User: The target is chalcone synthase from Nicotiana attenuata: MLISKDIERIMEEVFRPLSISDWNSIFWVAHAGGRAILDQIEVKVGLKREKLRATRHVMSEYGNMGSACVLFVLDEMWKTSIKKGLGTTGEGLEWGVLCGGPGLTGETIVLHIVSI

The starting design is an 80-residue minibinder: QSLKEAMKEAERKAEESGAESARIVMETKDGKPFQIEFKSRDARLTKEELKEAVKEFEKRNEDSDLRVLGFDVYPAPKEQ

Predicted complex (target, then binder):
């Protein structure tokens, strides 16, 4: 219900300095209260099914995790990334997004995986 | 790499970023350290929020392949 054109506008705003406009070229972490919100994100943003796979798995296994969600999702993505020989815990990508809160309207956070 | 060295590298990267930077320093199961940086315009992550997230992650994820080495929130070095 709360997923709107605002998610695309917000994504464009926060990723413009990075010259990123293909939302399937980043990794995704969503802190959603339910499956329906994740389905709406996929449709509204045009995400490939696999972009929210780790989020859906974590939600199914652990339920609502609040702020810990990002760590659980990154851990799940790492398990898949290593099996496929990908270079980062973010599915071989260094940039991602954390979408959270009710309807995603106020909490869009850019994630950057930095190797040490 | 020692925890001290990993945290110093996180501080250095935060200074280079030019913005407020919440960072969690992690290590993969095979010992490769990395950082996850949170960059926000609309919501601020506090050190206390990172601490609670890490605590819950470590408590509930017994199968974890990622280990948290440390975390902090660094102020924006050029914030006007």
């Amino acid at each position: 219900m709360l997923i709107s054109k605002d998610i695309e506008r917000i994504m464009e705003e926060v990723f413009r300095p990075l010259s990123i406009s293909d939302w399937n070229s980043i990794f995704w972490v969503a802190h959603a209260g339910g499956r329906a919100i994740l389905d709406q994100i996929e449709v509204k943003v045009g995400l490939k099914r696999e972009k929210l796979r780790a989020t859906r798995h974590v939600m199914s296994e652990y339920g609502n995790m609040g702020s810990a969600c990002v760590l659980f999702v990154l851990d799940e993505m790492w398990k898949t990334s290593i099996k496929k020989g990908l270079g980062t815990t973010g599915e071989g990508l260094e940039w991602g997004v954390l979408c959270g809160g009710p309807g995603l309207t106020g909490e869009t956070i850019v994630l950057h995986i930095v190797s040490i | 790499q020692s925890l001290k060295e990993a945290m110093k590298e996180a501080e250095r990267k935060a200074e280079e970023s030019g913005a407020e930077s919440a960072r969690i320093v992690m290590e993969t199961k095979d010992g490769k350290p990395f950082q996850i940086e949170f960059k926000s315009r609309d919501a601020r992550l506090t050190k206390e929020e990172l601490k609670e997230a890490v605590k819950e992650f470590e408590k509930r994820n017994e199968d974890s392949d990622l280990r948290v080495l440390g975390f902090d929130v660094y102020p924006a070095p050029k914030e006007q």

How does it sit?

Expert: The structures and binding effects here are all predictions from computer-built models, not measurements. The binder's second strand pairs with the target strand running from Val110 to Val114. Its second helix and the following loop lie against the target helix carrying Leu71, Phe72 and Asp75.

User: What happens with methionine in place of the binder's Phe38, phenylalanine in place of Leu45 and tyrosine in place of Phe57?

Expert: Predicted affinity increases, and this design becomes the running best. On the second helix, Tyr57 keeps the ring contacts with the target's Leu71, Phe72 and Asp75, while its hydroxyl adds a hydrogen bond to Asp75. Strand residue Met38 holds the target's Ile109 and Leu111 but releases Val70, and loop residue Phe45 stays against Ile109. No mutation can take sole credit.

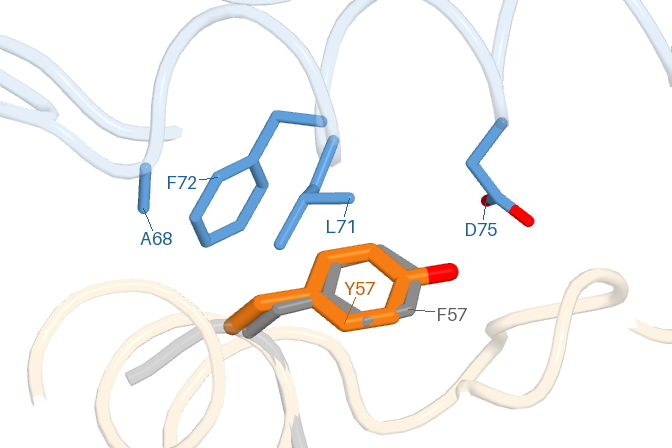
Tyrosine in place of Phe57 near the target's Leu71, Phe72 and Asp75, with the old side chain gray, the new orange and target residues blue. Here and below, any dashes link polar atoms that lie close in one sampled model; some don't hold up in repeat predictions, and the text doesn't count them.

User: And leucine in place of Glu37, with isoleucine in place of Lys39?

Expert: Predicted binding is essentially unchanged, so the running best stays. Both strand positions still bond through their backbones to the target's His112 and Val110, which probably explains why side-chain charge matters little.

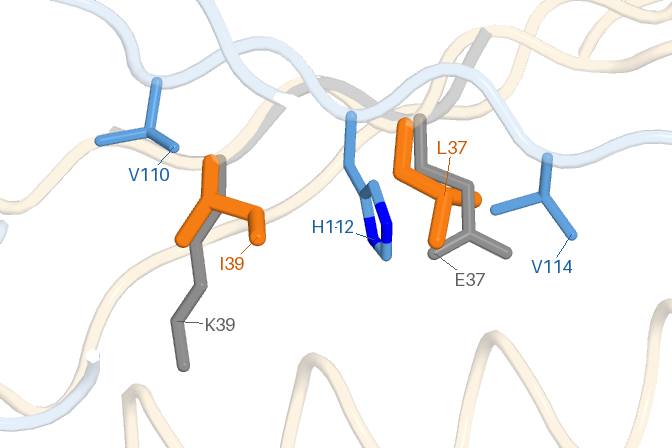
Leucine in place of Glu37 and isoleucine in place of Lys39, beside the target's Val110, His112 and Val114.

User: What about glutamate in place of Ile36, asparagine in place of Asp65 and methionine in place of Leu66?

Expert: The modelled interface deteriorates sharply, with no reliable placement of the binder. In the running best, strand residue Ile36 meets the target's Leu74 and Leu111, while Asp65 and Leu66 lie against Asp75 and Trp78. Burying a carboxylate among leucines is a plausible cause, though not isolated here.

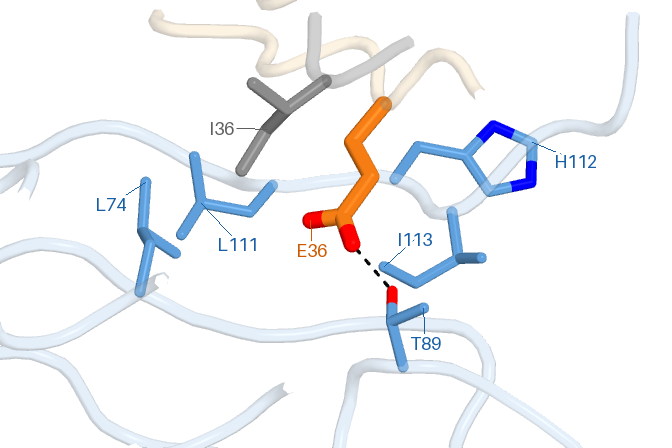
Glutamate in place of Ile36, with the target's Leu74, Leu111 and Ile113.

User: Valine in place of Leu3, phenylalanine in place of Met38 and aspartate in place of Arg41?

Expert: This is computed to be unfavorable. Phe38 reaches further, adding the target's Val70 and Leu98, but loop residue Asp41 loses arginine's salt bridge to the target's Glu13 and its contact with Val14. Position 3, on the first helix, has no steady contact either way.

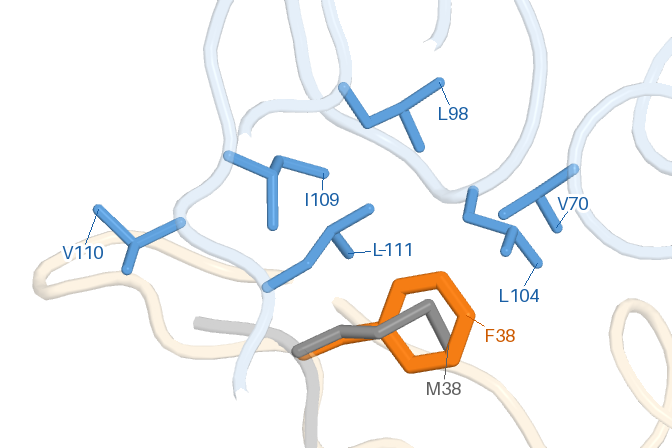
Phenylalanine in place of Met38, among the target's Val70, Leu98, Ile109 and Leu111.

User: Suppose phenylalanine in place of Met38 comes with tyrosine in place of Ser2 and histidine in place of Asn61?

Expert: Predicted binding is weaker. Phe38 makes the same extra contacts, and Tyr2, near the chain's start, makes no lasting ones. Loop residue His61 bonds to the target's Asp75 but loses asparagine's hydrogen bond to Tyr62. The binder's Arg41 also loses its salt bridge. Both designs restoring Phe38 fall behind, hinting that methionine fits better, but neither isolates it.

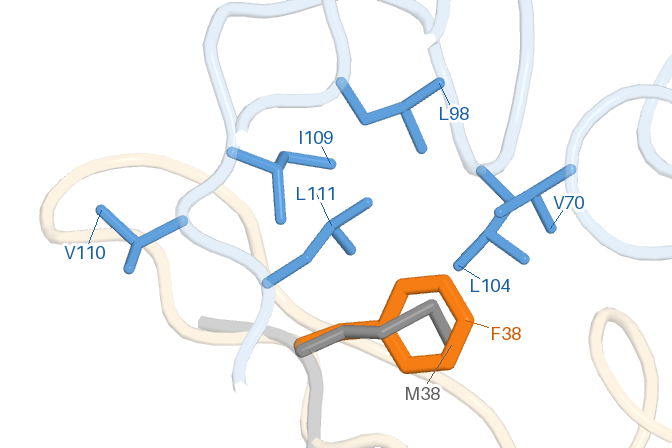
Phenylalanine in place of Met38, beside the target's Val70, Leu98 and Leu111.

User: How about arginine in place of Pro33 and alanine in place of Gln35?

Expert: The modelled interface improves, making this the running best. Proline has no backbone NH to donate, and replacing it plausibly extends the strand pairing: Arg33 gains a backbone hydrogen bond with the target's Ile116. Ala35 keeps its backbone bond to the target's Val114, and the intervening Phe34 gains contact with the target's Trp78 and Thr88. Either mutation may contribute.

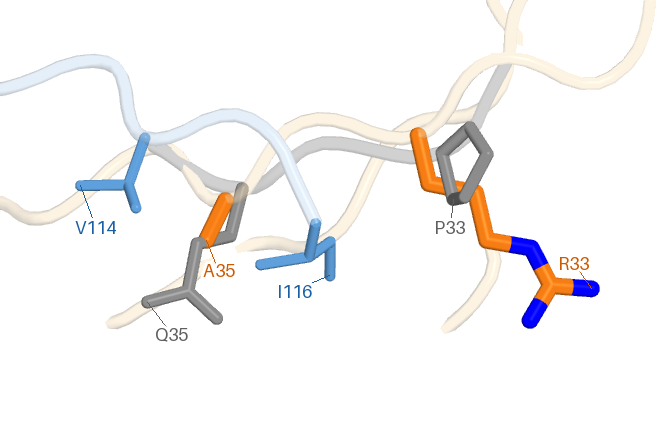
Arginine in place of Pro33 and alanine in place of Gln35, alongside the target's Val114 and Ile116.

User: Tryptophan in place of Phe45 and glutamine in place of Ala53?

Expert: Predicted affinity holds level, so neither is kept. Loop residue Trp45 still rests on the target's Ile109, and helix residue Gln53 on Ser67 and Ala68. The added bulk finds no new partners.

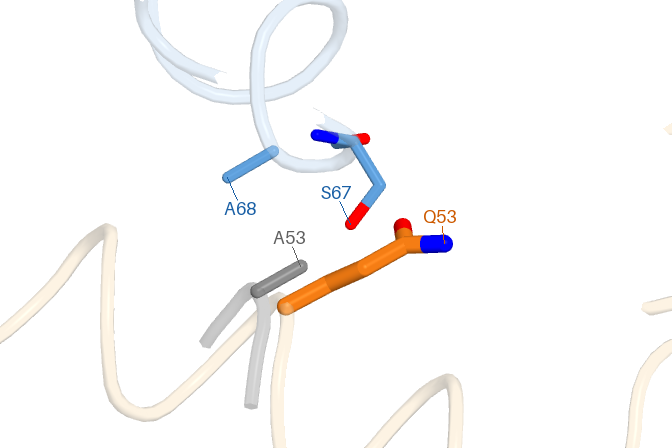
Glutamine in place of Ala53, by the target's Ser67 and Ala68.

User: What of valine in place of Glu56 and tryptophan in place of Arg60?

Expert: The pair is computed to be neutral. On the second helix, Val56 keeps touching the target's Ala68. Trp60 trades arginine's hydrogen bond to the target's Tyr62 backbone and its Phe72 contact for contact with Met65, which may compensate.

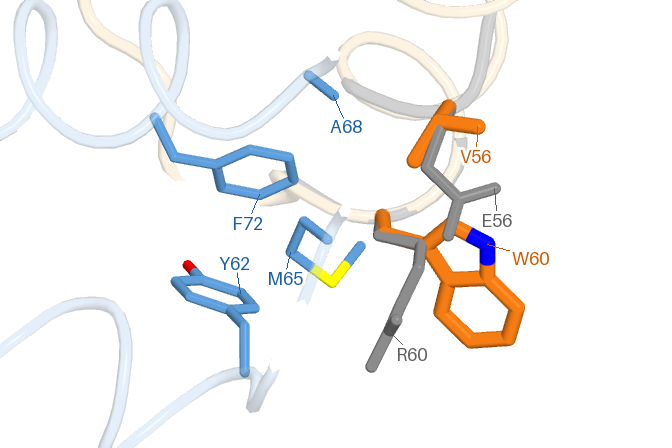
Valine in place of Glu56 and tryptophan in place of Arg60, near the target's Tyr62, Met65, Ala68 and Phe72.

User: Arginine in place of Phe34, leucine in place of Glu37 and isoleucine in place of Lys39?

Expert: Predicted affinity decreases steeply. Strand residue Phe34 nestles among the target's Trp78, Thr88, Thr89, Ile113 and Ser115; arginine gives these up for a hydrogen bond to the Gly87 backbone. The other mutations keep their backbone bonds and were neutral earlier, which points to Arg34.

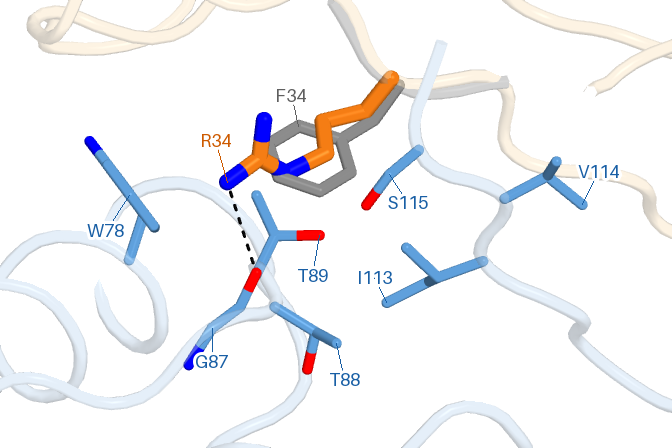
Arginine in place of Phe34, with the target's Trp78, Gly87, Thr89 and Ile113.

User: Methionine in place of Ser40 and asparagine in place of Asp42?

Expert: The modelled interface is about as good as before. Both original residues, at the strand's end and in the next loop, only graze the target. Met40 now meets the target's Ile109 and Asn42 bonds to its Thr105 backbone, but these additions apparently count for little.

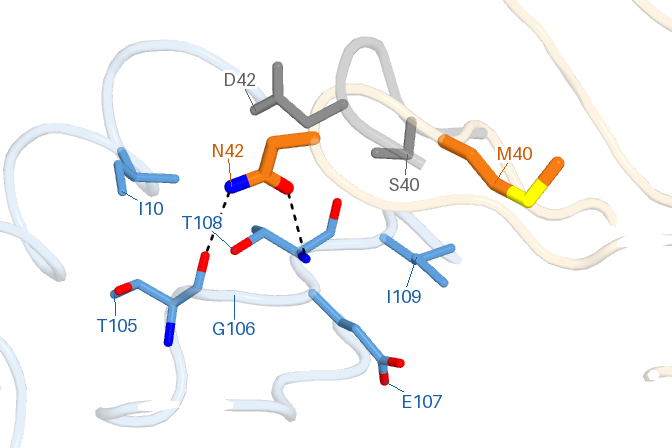
Methionine in place of Ser40 and asparagine in place of Asp42, near the target's Thr105 and Ile109.

User: And leucine in place of both Phe34 and Glu37?

Expert: Predicted binding hardly shifts, and the running best stands. Leu34 loses the target's Trp78 and Thr88 but retains Thr89, Ile113 and Ser115, while Leu37 stays paired with His112. A nonpolar side chain seems sufficient at 34, even without a ring.

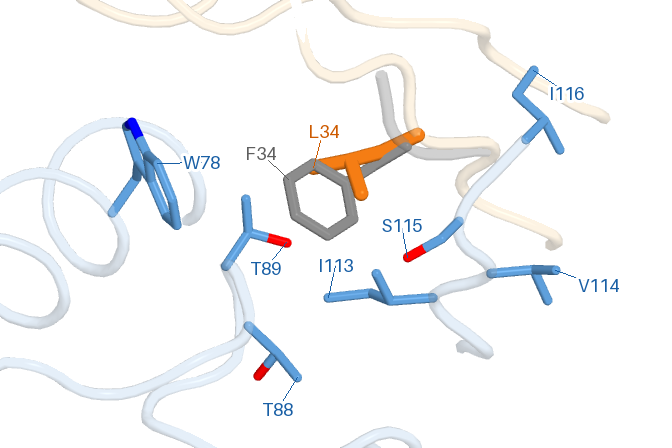
Leucine in place of Phe34, among the target's Trp78, Thr89, Ile113 and Ser115.

User: Histidine in place of Phe34, with tyrosine in place of Arg60?

Expert: These are predicted to impair binding. Of phenylalanine's target partners, His34 keeps only Thr89, perhaps because its ring is too polar for the site. Helix residue Tyr60 touches the target's Met65 and Phe72 but loses the bond to Tyr62.

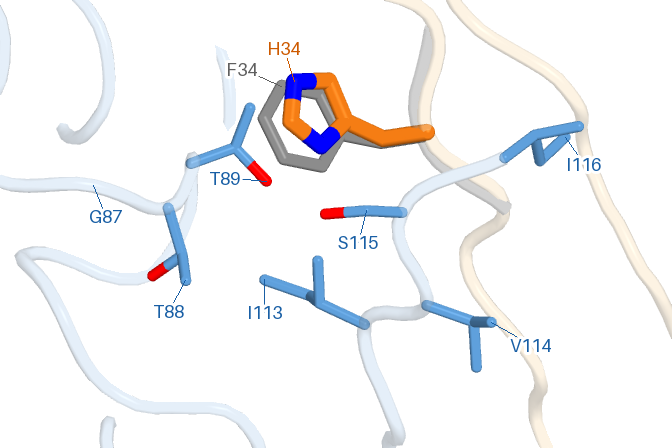
Histidine in place of Phe34, beside the target's Thr89 and Ile113.

User: Glycine in place of Ala43, arginine in place of Tyr57 and serine in place of Asp65?

Expert: The modelled interface deteriorates. Arg57 swaps tyrosine's hydrogen bond for a salt bridge to the target's Asp75. In the loops, Ser65 adds hydrogen bonding to Asp75 but forfeits the salt bridge to the target's Lys79, and Gly43 loses touch with the target's Glu107. These exchanges reveal no clear culprit.

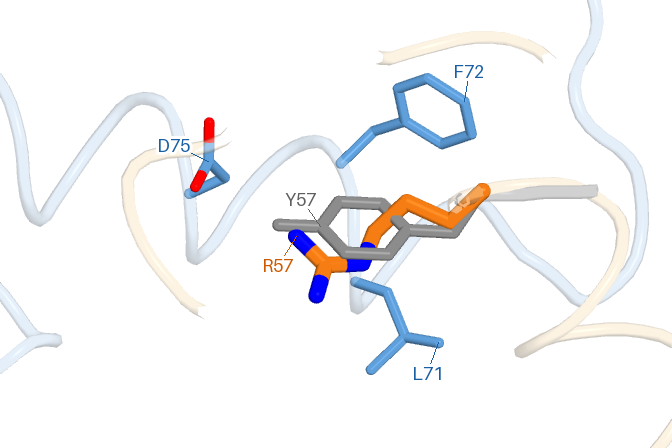
Arginine in place of Tyr57, facing the target's Leu71, Phe72 and Asp75.

User: What about glutamate in place of Asp42, lysine in place of Ala53 and phenylalanine in place of Leu66?

Expert: Predicted affinity decreases. On the third strand, Phe66 adds contact with the target's Leu74 but loses leucine's backbone hydrogen bond to Asp75, and the binder's Asp65 ends up near that like charge. Lys53 gains a bond to the target's Ser67, while Glu42 makes no steady contact. The bulkier ring may displace the preceding loop.

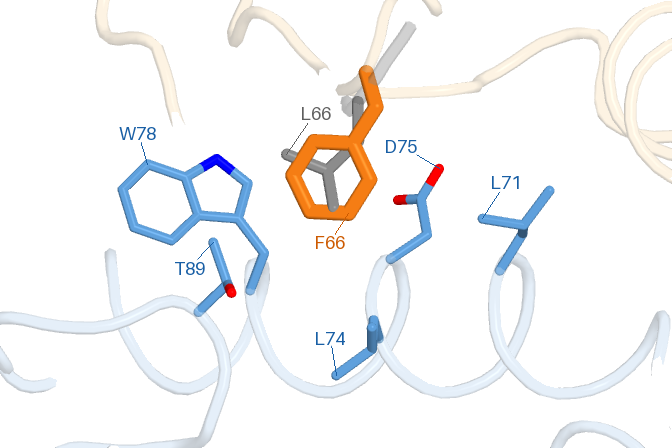
Phenylalanine in place of Leu66, with the target's Leu74, Asp75, Trp78 and Thr89.

User: Arginine in place of Phe34, this time with isoleucine in place of Val54?

Expert: The combination is computed to be unfavorable. Arg34 merely skims the patch that phenylalanine fills, while helix position 54 only brushes the target's Leu71 with either residue. Lost nonpolar contact at 34 is again the likelier cause.

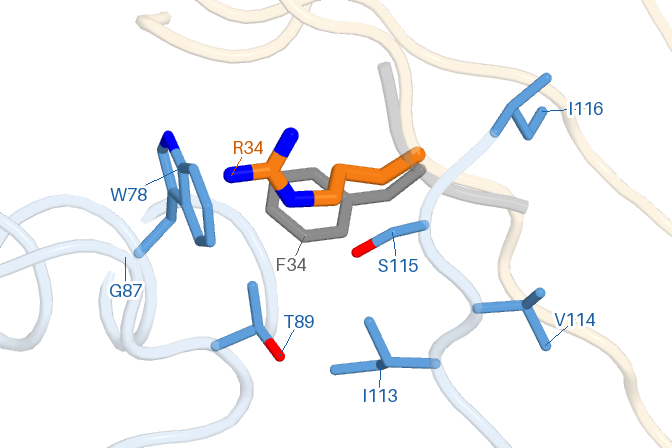
Arginine in place of Phe34, near the target's Trp78, Thr89 and Ser115.

User: Asparagine in place of Ala43, aspartate in place of Glu49 and threonine in place of Ser64?

Expert: There is no appreciable change in predicted affinity. Loop residue Thr64 settles against the target's Phe72 and Asp75, while Asn43 leaves Glu107 and the shorter helix residue Asp49 draws back from Ser67. Small gains and losses may cancel.

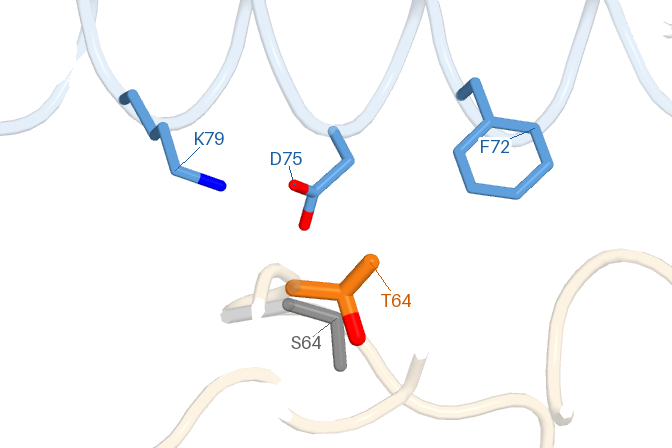
Threonine in place of Ser64, by the target's Phe72, Asp75 and Lys79.

User: Histidine in place of Phe34, now with lysine in place of Arg60?

Expert: Predicted binding is weaker. His34 again holds only the target's Thr89, and Lys60 touches Met65 and Phe72 without bonding to Tyr62. Since the Trp60 design lost that bond at no net cost, histidine is the stronger suspect.

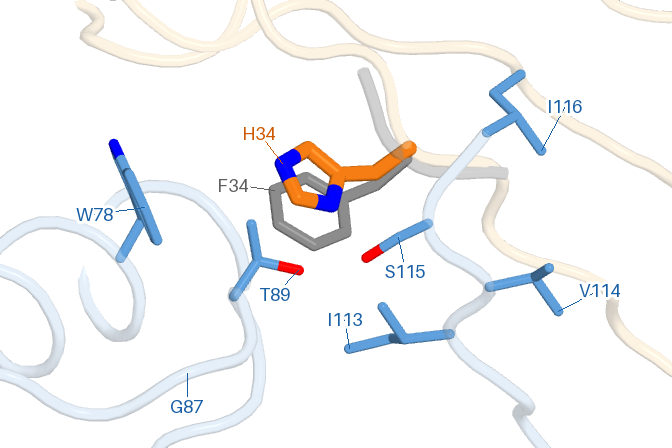
Histidine in place of Phe34, with the target's Trp78, Thr89 and Ile113.

User: Glutamate in place of Asp42 and histidine in place of Tyr57?

Expert: The computed effect is negligible. Glu42 stays at the fringe. His57 keeps the target's Leu71 and Phe72 but loses Asp75, which bonds to the binder's Ser64 instead. Tyrosine's hydrogen bond therefore seems dispensable.

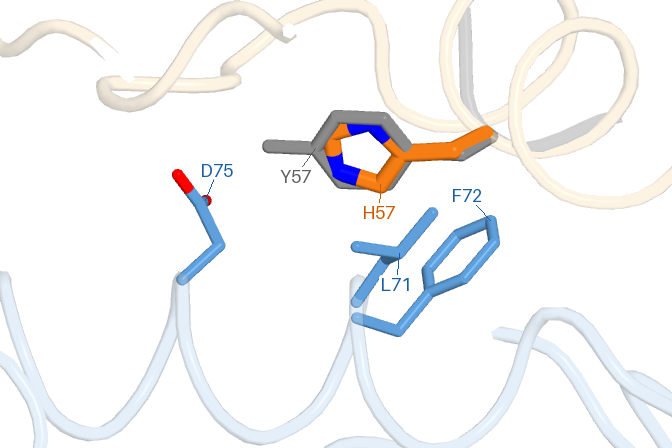
Histidine in place of Tyr57, beside the target's Leu71, Phe72 and Asp75.

User: Leucine in place of Arg33, threonine in place of Ser40 and histidine in place of Leu66?

Expert: This is predicted to impair binding severely. Leu33 and His66 preserve their predecessors' contacts and Thr40 remains marginal, though the binder's Phe34 loses the target's Trp78 and Thr88, and Val25 loses Ile116. Polar histidine may sit poorly against Trp78, but the contacts do not explain so large a drop.

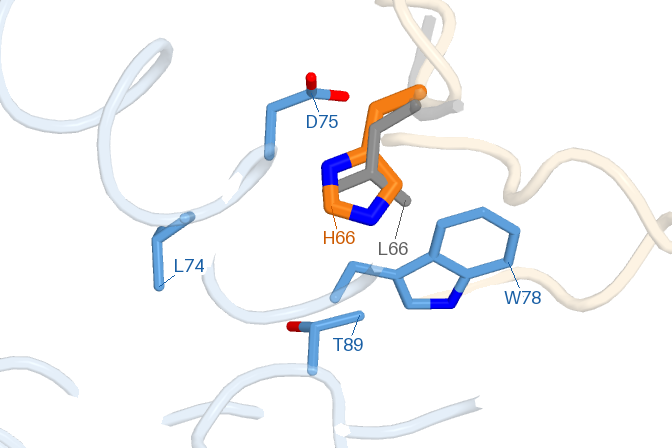
Histidine in place of Leu66, among the target's Leu74, Asp75, Trp78 and Thr89.

User: Which design comes out best overall?

Expert: The one carrying Arg33, Ala35, Met38, Phe45 and Tyr57, with a confidently modelled interface and stronger predicted binding than the start: QSLKEAMKEAERKAEESGAESARIVMETKDGKRFAIEMKSRDARFTKEELKEAVKEYEKRNEDSDLRVLGFDVYPAPKEQ

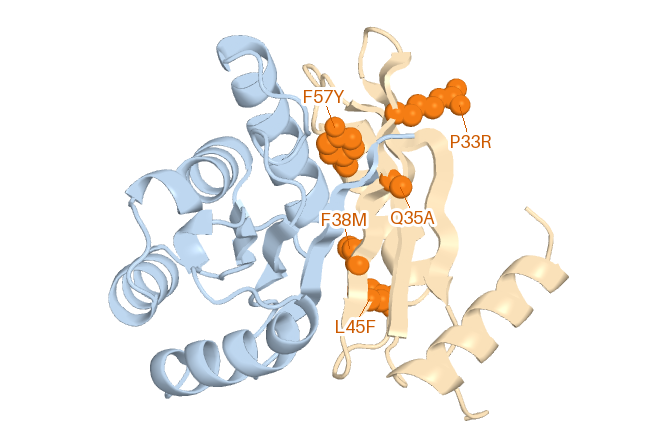
The whole final complex, target pale blue and binder pale orange, with side chains that differ from the start as orange spheres.

User: So what does this target want from a binder?

Expert: The predictions favor a strand whose positions 33, 35, 37 and 39 pair through the backbone with the target from Ile116 to Val110, preferably without proline at 33. Side chains at 37 and 39 can vary. Between them, nonpolar residues are favored: phenylalanine or leucine at 34, isoleucine at 36 and probably methionine at 38.

Against the target's helix, they favor a ring at binder position 57 covering Leu71 and Phe72, hydrogen-bonding partners for Asp75, and leucine at 66 beside Trp78. Every design replacing Leu66 fares worse, though always with other mutations present. The clearest thing to avoid is arginine or histidine at 34, and charge at 36 is also suspect. Extra bulk at 45 and 53 brings no predicted gain.